A tyrosine sits in a short loop of the target, flanked by nearby cysteines, offering a binder both an aromatic ring and a hydroxyl group. The target is a transcription elongation factor from the TACK group of archaea, or possibly one domain of it, and the binder is an antibody Fv.

Target sequence: MGRRKRRTITPVRRRRKSAFLRCPSCQHNSITVEVSKKDGKAIIRCYNCGLVREIEMKPGEGKIDAYTRFFDAFIEGQA

Starting design: VH: EVQLVQSGAEVKKPGESLKISCKGSGYTFTYYWIGWVRQMPGKGLEWMGIIYLSDSYIRYSPSFQGQVTISADKSITTAYLQWSSLKASDTAMYYCARNTDDAHMAYWGQGTLVTVSS VL: DIVMTQTPLSSPVTLGQPASISCRSSQSLKKGPGGPRLSWLQQRPGQPPRLLIYDASNRDSGVPDRFSGSGAGTDFTLKISRVEAEDVGVYYCMQHLVMPYTFGGGTKVEIK

Folding the sequences together gives this model.
Amino acid sequence: MGRRKRRTITPVRRRRKSAFLRCPSCQHNSITVEVSKKDGKAIIRCYNCGLVREIEMKPGEGKIDAYTRFFDAFIEGQA
Amino acid sequence: EVQLVQSGAEVKKPGESLKISCKGSGYTFTYYWIGWVRQMPGKGLEWMGIIYLSDSYIRYSPSFQGQVTISADKSITTAYLQWSSLKASDTAMYYCARNTDDAHMAYWGQGTLVTVSS
Amino acid sequence: DIVMTQTPLSSPVTLGQPASISCRSSQSLKKGPGGPRLSWLQQRPGQPPRLLIYDASNRDSGVPDRFSGSGAGTDFTLKISRVEAEDVGVYYCMQHLVMPYTFGGGTKVEIK
Repeated sequence: MGRRKRRTITPVRRRRKSAFLRCPSCQHNSITVEVSKKDGKAIIRCYNCGLVREIEMKPGEGKIDAYTRFFDAFIEGQA
Repeated sequence: EVQLVQSGAEVKKPGESLKISCKGSGYTFTYYWIGWVRQMPGKGLEWMGIIYLSDSYIRYSPSFQGQVTISADKSITTAYLQWSSLKASDTAMYYCARNTDDAHMAYWGQGTLVTVSS
Repeated sequence: DIVMTQTPLSSPVTLGQPASISCRSSQSLKKGPGGPRLSWLQQRPGQPPRLLIYDASNRDSGVPDRFSGSGAGTDFTLKISRVEAEDVGVYYCMQHLVMPYTFGGGTKVEIK
């Protein structure tokens, strides 16, 4: 029962303002990450199932890093 | 304490427009969904659609697409449900509901009764 | 759209006796880790709906422990271990795995 490591997705050339990420709950590629600079938080939201989660931003961390930590925590039953 | 306070009951005639509101209180952040639910007299619950308050992203139920307009003003934590031309079949109780971290449609407004009759 | 089917339509119950309400979904409500995306709502006469159970089995804050939810995949159950007068109302299941969210048709619990 090993923990599965999530592979980082490198975006290919895009024509929109944001990329969608995979939702660990509904498996649809509908996650976006919003940053609240005032609160130091990343807000993770799924457009397909409506999942919403807040996660504390760590120093030097980008949106994808916060998403990865959220995803890993969700898989482990901690998010 | 989180509360959703809806606008008061409405009595209207067919063809009239209407905009009802759902105002959140007890918090000021906007990172949540507000859903709208119709309950026709003596009937069950019908999901009409939902709006993410922070960016006004909207998803409608197919049955309600083009029949109503959902909107929001995040500066006052308020969502709206609007008809351009009411029908008698729009007579119903309308609820709004908000998610929590754990659950969708967890906090419910008190409802707005809309009566449309000639 | 995911179809939610509730049975029974009506559940008359003697005070202090158990009640059991069934909900079936047309497809699995669990596609990943975590609980199935199934909620139970209570609507007392003349009141808005109230969340009872989320993710199939978790009681919302302030919900008495006589309410319990169970199930997996497509089959879900809400149980009331000892029905009280205040439990009269209509109970709905709701899926929130995918938009549009959908409700079951409701089950009326009443005292006989």

Nothing here is measured: every structure and outcome is a computed prediction. Binder residues carry H: for the heavy chain or L: for the light, target residues have no prefix, and numbering is sequential along each chain. Each variant is built on the baseline, the best design so far, and replaces it only if it ranks higher.

## Variant 1

What do H:W33V and H:H104V do to the strength of the complex? They are predicted to weaken it greatly. In the baseline, both rings rest against Gly50 and hydrogen-bond to its backbone, and H:Trp33 also meets Arg45 and Tyr47. Valine probably lacks the reach and polarity to replace them, but the variant cannot be placed reliably on the target.

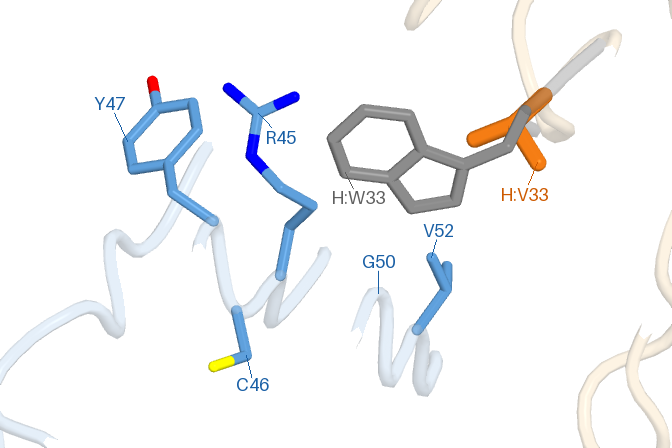
H:W33V is overlaid on the earlier pose near Arg45, Tyr47 and Gly50, with the old side chain gray, the new one orange and target residues blue. Only one of the repeated predictions is pictured each time, with dashes for its possible hydrogen bonds; the description keeps to bonds found in a majority of the models.

## Variant 2

Would the binder bind better or worse after H:D102L and L:V98Q? Far better, by prediction, and both are carried forward. H:Asp102 has no stable contact, whereas leucine grazes Arg53 and Phe74. L:Gln98, like the valine, only brushes Asn48 and Cys49.

These light touches explain little, so nearby adjustments may matter more. H:Tyr32 now meets Val52, and H:Asp101 pairs backbones with it. H:Tyr31 trades Glu34 and Ser36 for Glu54, while H:Trp33 leaves Arg45.

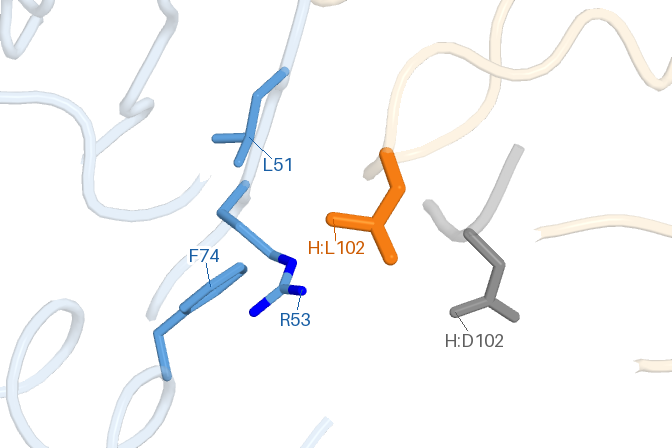
H:D102L is shown near Leu51, Arg53 and Phe74, with the old binder overlaid on the new pose.

## Variant 3

Can I order L:G32N with L:R37S without worrying about losing binding? No, predicted binding drops. The glycine backbone and the arginine both hydrogen-bond to Ser25, and neither replacement does. L:Lys31 also lets go of Cys26 and Gln27. Serine is probably too short, and asparagine may reshape the loop.

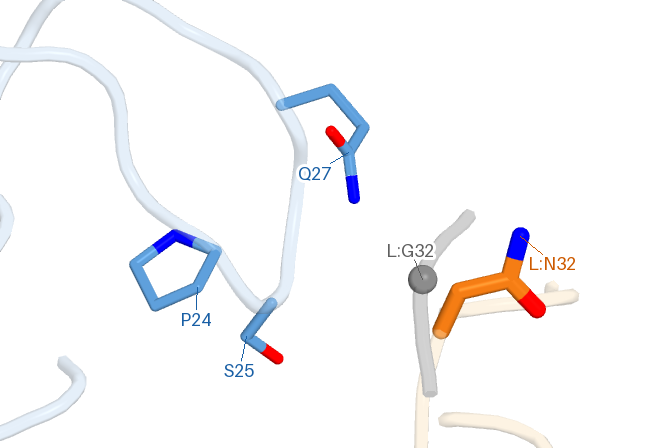
L:G32N is shown beside Pro24, Ser25 and Gln27.

## Variant 4

What do L:K31E and L:L97V do to the complex? They weaken it sharply in the model. L:Lys31 lies against Cys26 and Gln27, with a backbone hydrogen bond to the latter, while glutamate makes no lasting contact. The shorter valine only skims Cys26, where leucine fits snugly, and L:Gly32 loses its bond to Ser25.

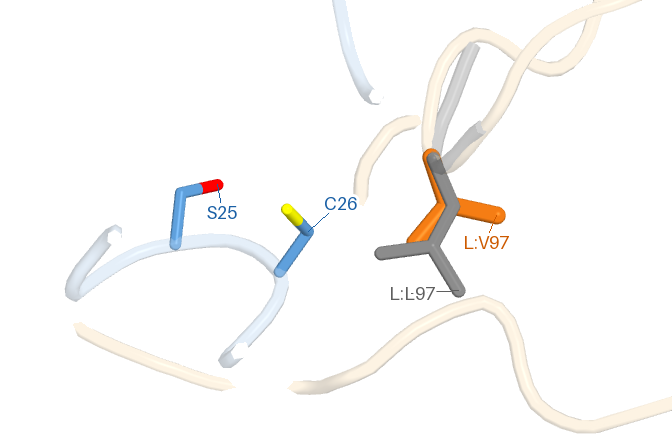
L:L97V is shown beside Ser25 and Cys26.

## Variant 5

Would binding be better or worse after H:Y31L and L:P33A? Better, the model predicts, and both join the baseline. L:Ala33 keeps proline's contacts with the helix residues Phe74 and Ile75 and adds a backbone hydrogen bond with Pro24, plausibly because it has the NH that proline lacks. H:Leu31 stays against Ile43 but gives up Asp39 and Glu54, and H:Ser54 loses its bond to Glu34. The new backbone bond may outweigh these losses, though neither mutation is tested alone.

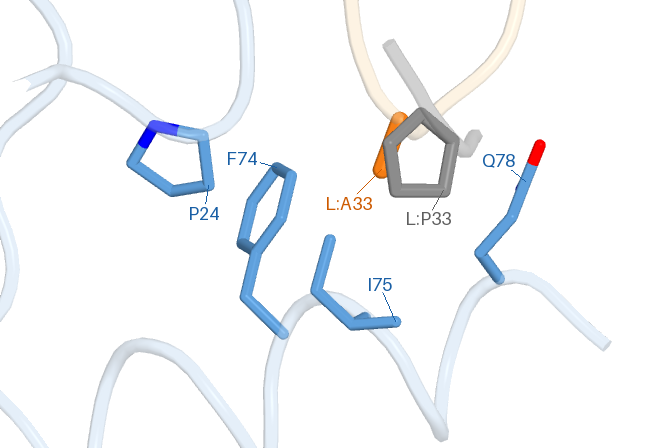
L:P33A is shown with Pro24, Phe74 and Ile75.

## Variant 6

Can I order L:G32Y with L:M99I and expect to keep binding? No, it is predicted to fall steeply. Isoleucine preserves the backbone bond with Asn48 and adds packing there. Tyrosine reaches Pro24, Gln27, Phe71 and Ile75, but the light-chain loop loses its backbone bonds to Ser25 and Gln27. Extra surface contact seems a poor substitute for them.

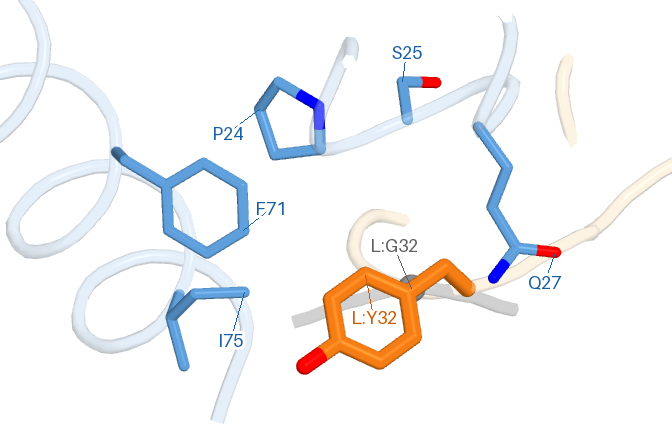
L:G32Y is shown among Pro24, Ser25, Gln27, Phe71 and Ile75.

## Variant 7

How do L:K31E and L:G34P affect the strength of the complex? They are expected to weaken it. Proline gains a contact with Phe74 that glycine lacks, but glutamate again abandons Cys26 and Gln27. The neighboring backbone bonds to Pro24 and Ser25 also vanish, suggesting that the loop's contacts depend on one another.

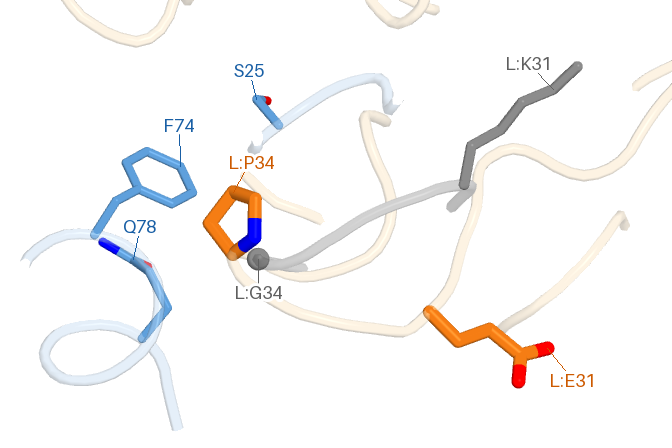
L:K31E and L:G34P are shown near Ser25 and Phe74, with the old binder overlaid on the new pose.

## Variant 8

Would the binder fare better or worse with H:D101L and L:Y101L? Predicted binding is far worse. H:Leu101 leans on Val52 but loses aspartate's backbone pairing there and its salt bridge to Arg53, making a backbone bond to that arginine instead. L:Tyr101 covers Cys49 and hydrogen-bonds to its backbone, and leucine does neither. New heavy-chain contacts at Cys46 and Tyr47 apparently cannot compensate.

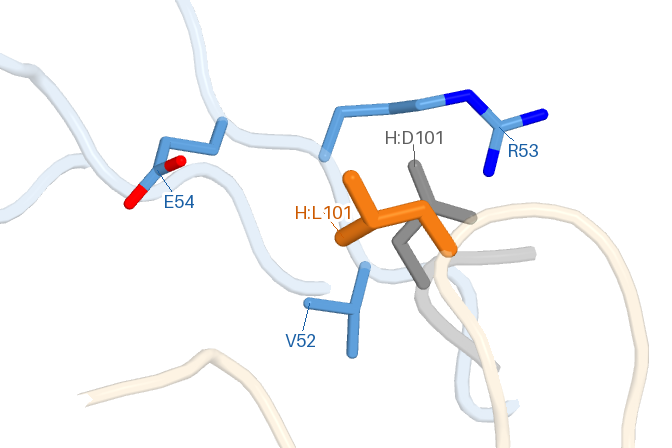
H:D101L is shown near Val52, Arg53 and Glu54, with the old binder overlaid on the new pose.

## Variant 9

Can I order L:K30L with L:G32L without risking binding? No, a large drop is predicted. Neither L:Lys30 nor its replacement holds the target. L:Leu32 settles against Pro24, Gln27 and Ile75, but the backbone bonds to Ser25 and Pro24 disappear. Asparagine, tyrosine and leucine all lose the Ser25 bond, suggesting that it needs glycine's small size or flexibility.

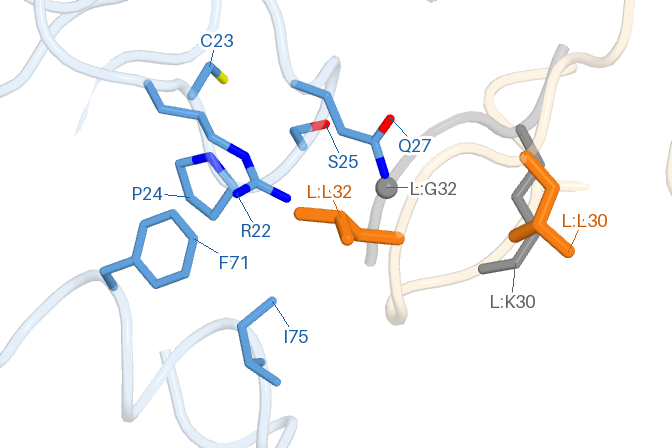
L:G32L and L:K30L are shown with Pro24, Ser25, Gln27 and Ile75.

## Variant 10

What do H:Y57D, H:D101E, H:L102F and L:L97E do to the complex? They weaken it severely in the prediction. No reliable pose emerges, so the new contacts are unknown. Acidic side chains may be unwelcome where H:Tyr57 meets Tyr47 and L:Leu97 meets Cys26, but the changes beside Arg53 could also contribute.

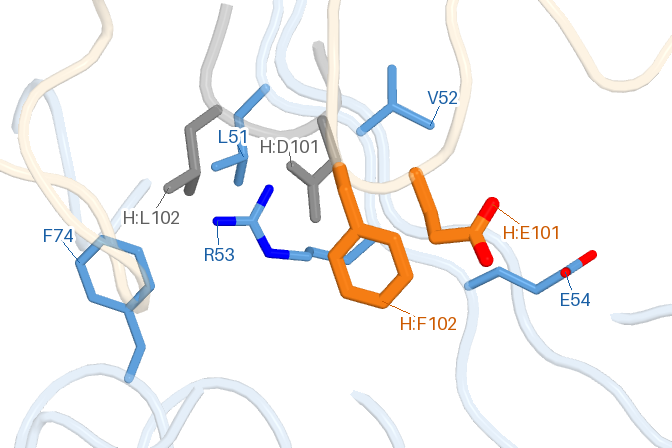
H:D101E and H:L102F are shown with Val52, Arg53 and Phe74.

## Variant 11

Would binding be better or worse after H:L31Y, H:W33Q, H:Y52F and H:S54N? Better, by prediction, and this becomes the baseline. H:Tyr31 regains Asp39 and Glu54, and its backbone, like that of H:Thr30, bonds to Arg45. H:Tyr32 also engages Glu54. H:Asn54 hydrogen-bonds to Arg45 and Tyr47 where serine hardly reaches the target, and H:Phe52 rests on Tyr47 instead of Arg45.

H:Gln33 gives up tryptophan's hold on Tyr47 and Gly50. The richer polar network probably repays that loss, although no single mutation can take the credit.

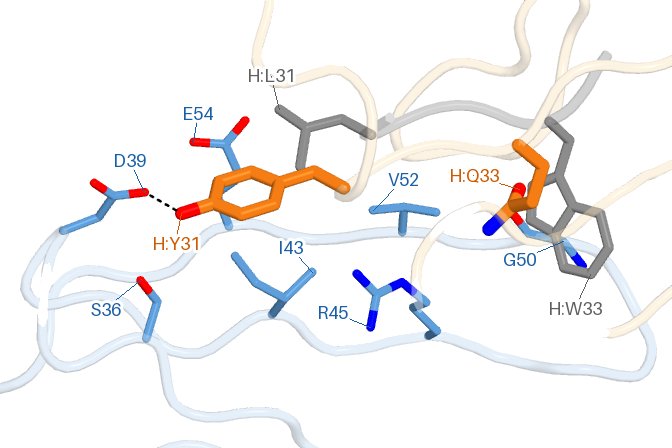
H:L31Y and H:W33Q are shown with Asp39, Ile43, Arg45, Gly50 and Glu54.

## Variant 12

Can I order H:Y31F, H:Q33W, H:F52Y and L:A33P without losing binding? No, it is expected to drop. Tryptophan recovers Tyr47 and Gly50, and H:Tyr52 returns to Arg45. However, H:Phe31 has no hydroxyl for Asp39, and proline forfeits the Pro24 bond. The backbone bonds to Arg45 and the hold of H:Tyr32 on Glu54 go too.

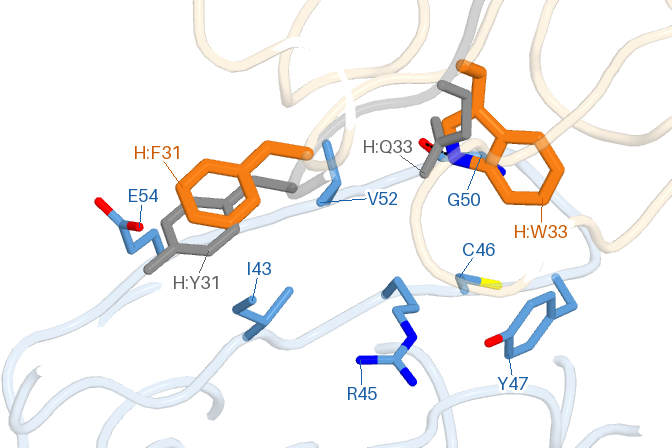
H:Y31F and H:Q33W are shown with Ile43, Arg45, Tyr47, Gly50 and Glu54.

## Variant 13

How do H:Q33Y, H:D55Y, H:A103H and L:K31L change the strength of the complex? Its computed strength falls sharply. L:Leu31 keeps lysine's contacts, so the heavy chain is the likelier cause. H:Tyr33 meets Gly50, but H:His103 loses alanine's fit there, perhaps through bulk. H:Tyr55 touches Arg16 and Tyr47 without aspartate's hydrogen bond, and H:Asp101 no longer pairs with Val52.

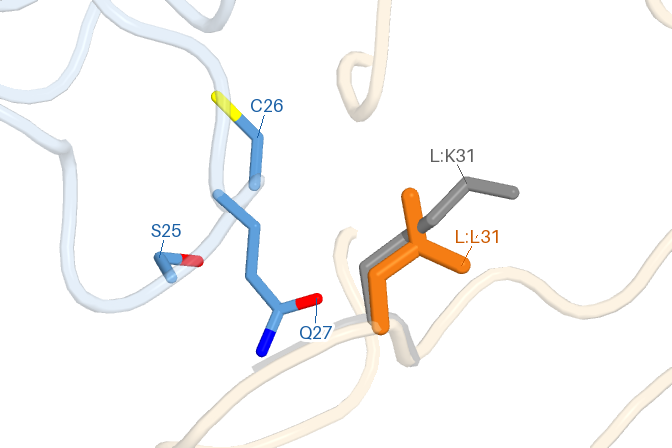
L:K31L is shown beside Ser25, Cys26 and Gln27.

## Variant 14

Would the binder bind better or worse after H:Y32F, H:F52Y, L:A33P and L:R37K? Far worse, according to the model. L:Lys37 still bonds to Ser25, but the other mutated positions disengage: H:Phe32 from Val52 and Glu54, H:Tyr52 from Tyr47, and L:Pro33 from Pro24 and the helix. The whole pose shifts, making blame hard to assign.

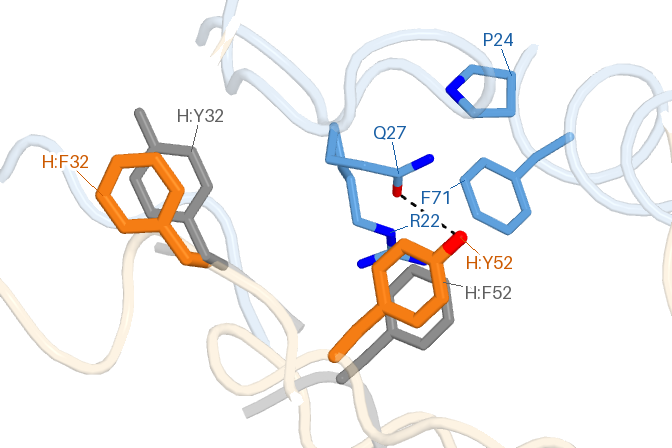
H:F52Y and H:Y32F are shown with Arg22, Pro24, Gln27 and Phe71, with the old binder overlaid on the new pose.

## Variant 15

Can I order H:N54G, H:D101G, H:L102R and L:A33P and count on keeping binding? No, the model predicts a decline. Arginine reaches beyond leucine to bond with the backbones of Phe74 and Ala79. That seems insufficient when the glycines remove asparagine's bonds to Arg45 and Tyr47 and the Arg53 salt bridge, while the proline-bearing loop loses its bonds to Pro24 and Ser25.

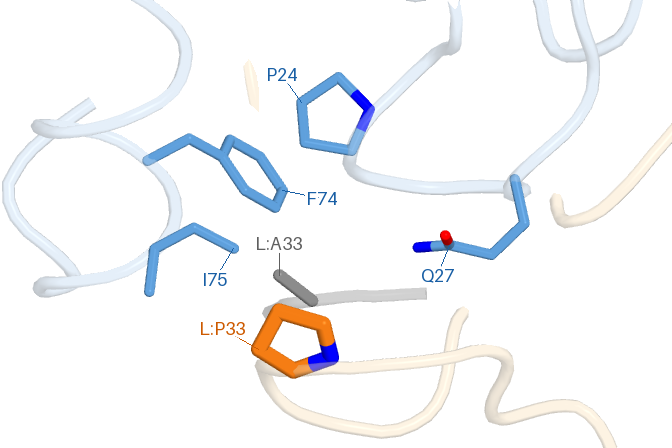
L:A33P is shown with Pro24, Gln27, Phe74 and Ile75.

## Variant 16

What do H:N54M and L:Q98Y do to the complex? They are predicted to weaken it greatly. Methionine lies against Glu34 and Arg45 but does not reproduce asparagine's hydrogen bonds to Arg45 and Tyr47. L:Tyr98, like glutamine, only brushes Asn48, so the lost bonds are the more visible explanation, though not an isolated one.

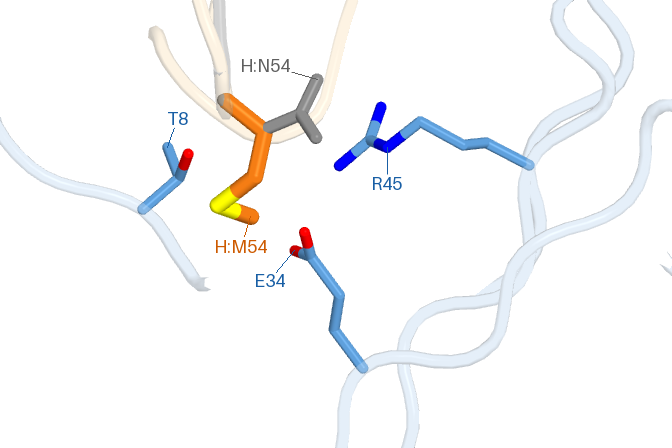
H:N54M is shown near Glu34 and Arg45, with the old binder overlaid on the new pose.

## The best design and what the target favors

Variant 11 is the best overall, with far better predicted binding than the start and a confidently modelled interface. It differs from the start by H:W33Q, H:Y52F, H:S54N, H:D102L, L:P33A and L:V98Q.

Final design: VH: EVQLVQSGAEVKKPGESLKISCKGSGYTFTYYQIGWVRQMPGKGLEWMGIIFLNDSYIRYSPSFQGQVTISADKSITTAYLQWSSLKASDTAMYYCARNTDLAHMAYWGQGTLVTVSS VL: DIVMTQTPLSSPVTLGQPASISCRSSQSLKKGAGGPRLSWLQQRPGQPPRLLIYDASNRDSGVPDRFSGSGAGTDFTLKISRVEAEDVGVYYCMQHLQMPYTFGGGTKVEIK

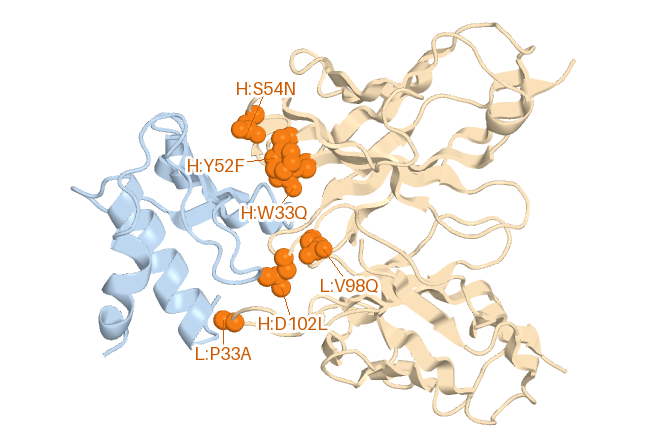
The whole final complex is shown with the target pale blue, the binder pale orange and the side chains that differ from the start as orange spheres.

Because mutations always come in groups here, preferences at single positions are inferences. Along the target's strands and adjoining loops, the predictions favor side chains that combine packing with polar bonds: H:Tyr31 and H:Tyr32 toward Asp39, Ile43, Val52 and Glu54, and H:Asn54 toward Arg45. The acidic H:Asp101 complements Arg53 while pairing backbones with Val52. Tyr47 suits the rings of H:Phe52 and H:Tyr57, with hydrogen bonds from H:Asn54 and H:Asp55. Further along that loop, the backbone of L:Met99 meets Asn48, L:Tyr101 holds Cys49, and the small H:Ala103 fits against Gly50.

From Pro24 to Gln27, the predictions favor backbone hydrogen bonding through L:Lys31, L:Gly32 and L:Ala33, supported by a long donor, L:Arg37, at Ser25 and the nonpolar L:Leu97 at Cys26. They disfavor glutamate at L:31, larger residues at L:32 and proline at L:33. Across the site, they generally disfavor bulk that gains surface contact at the cost of these hydrogen bonds or the salt bridge.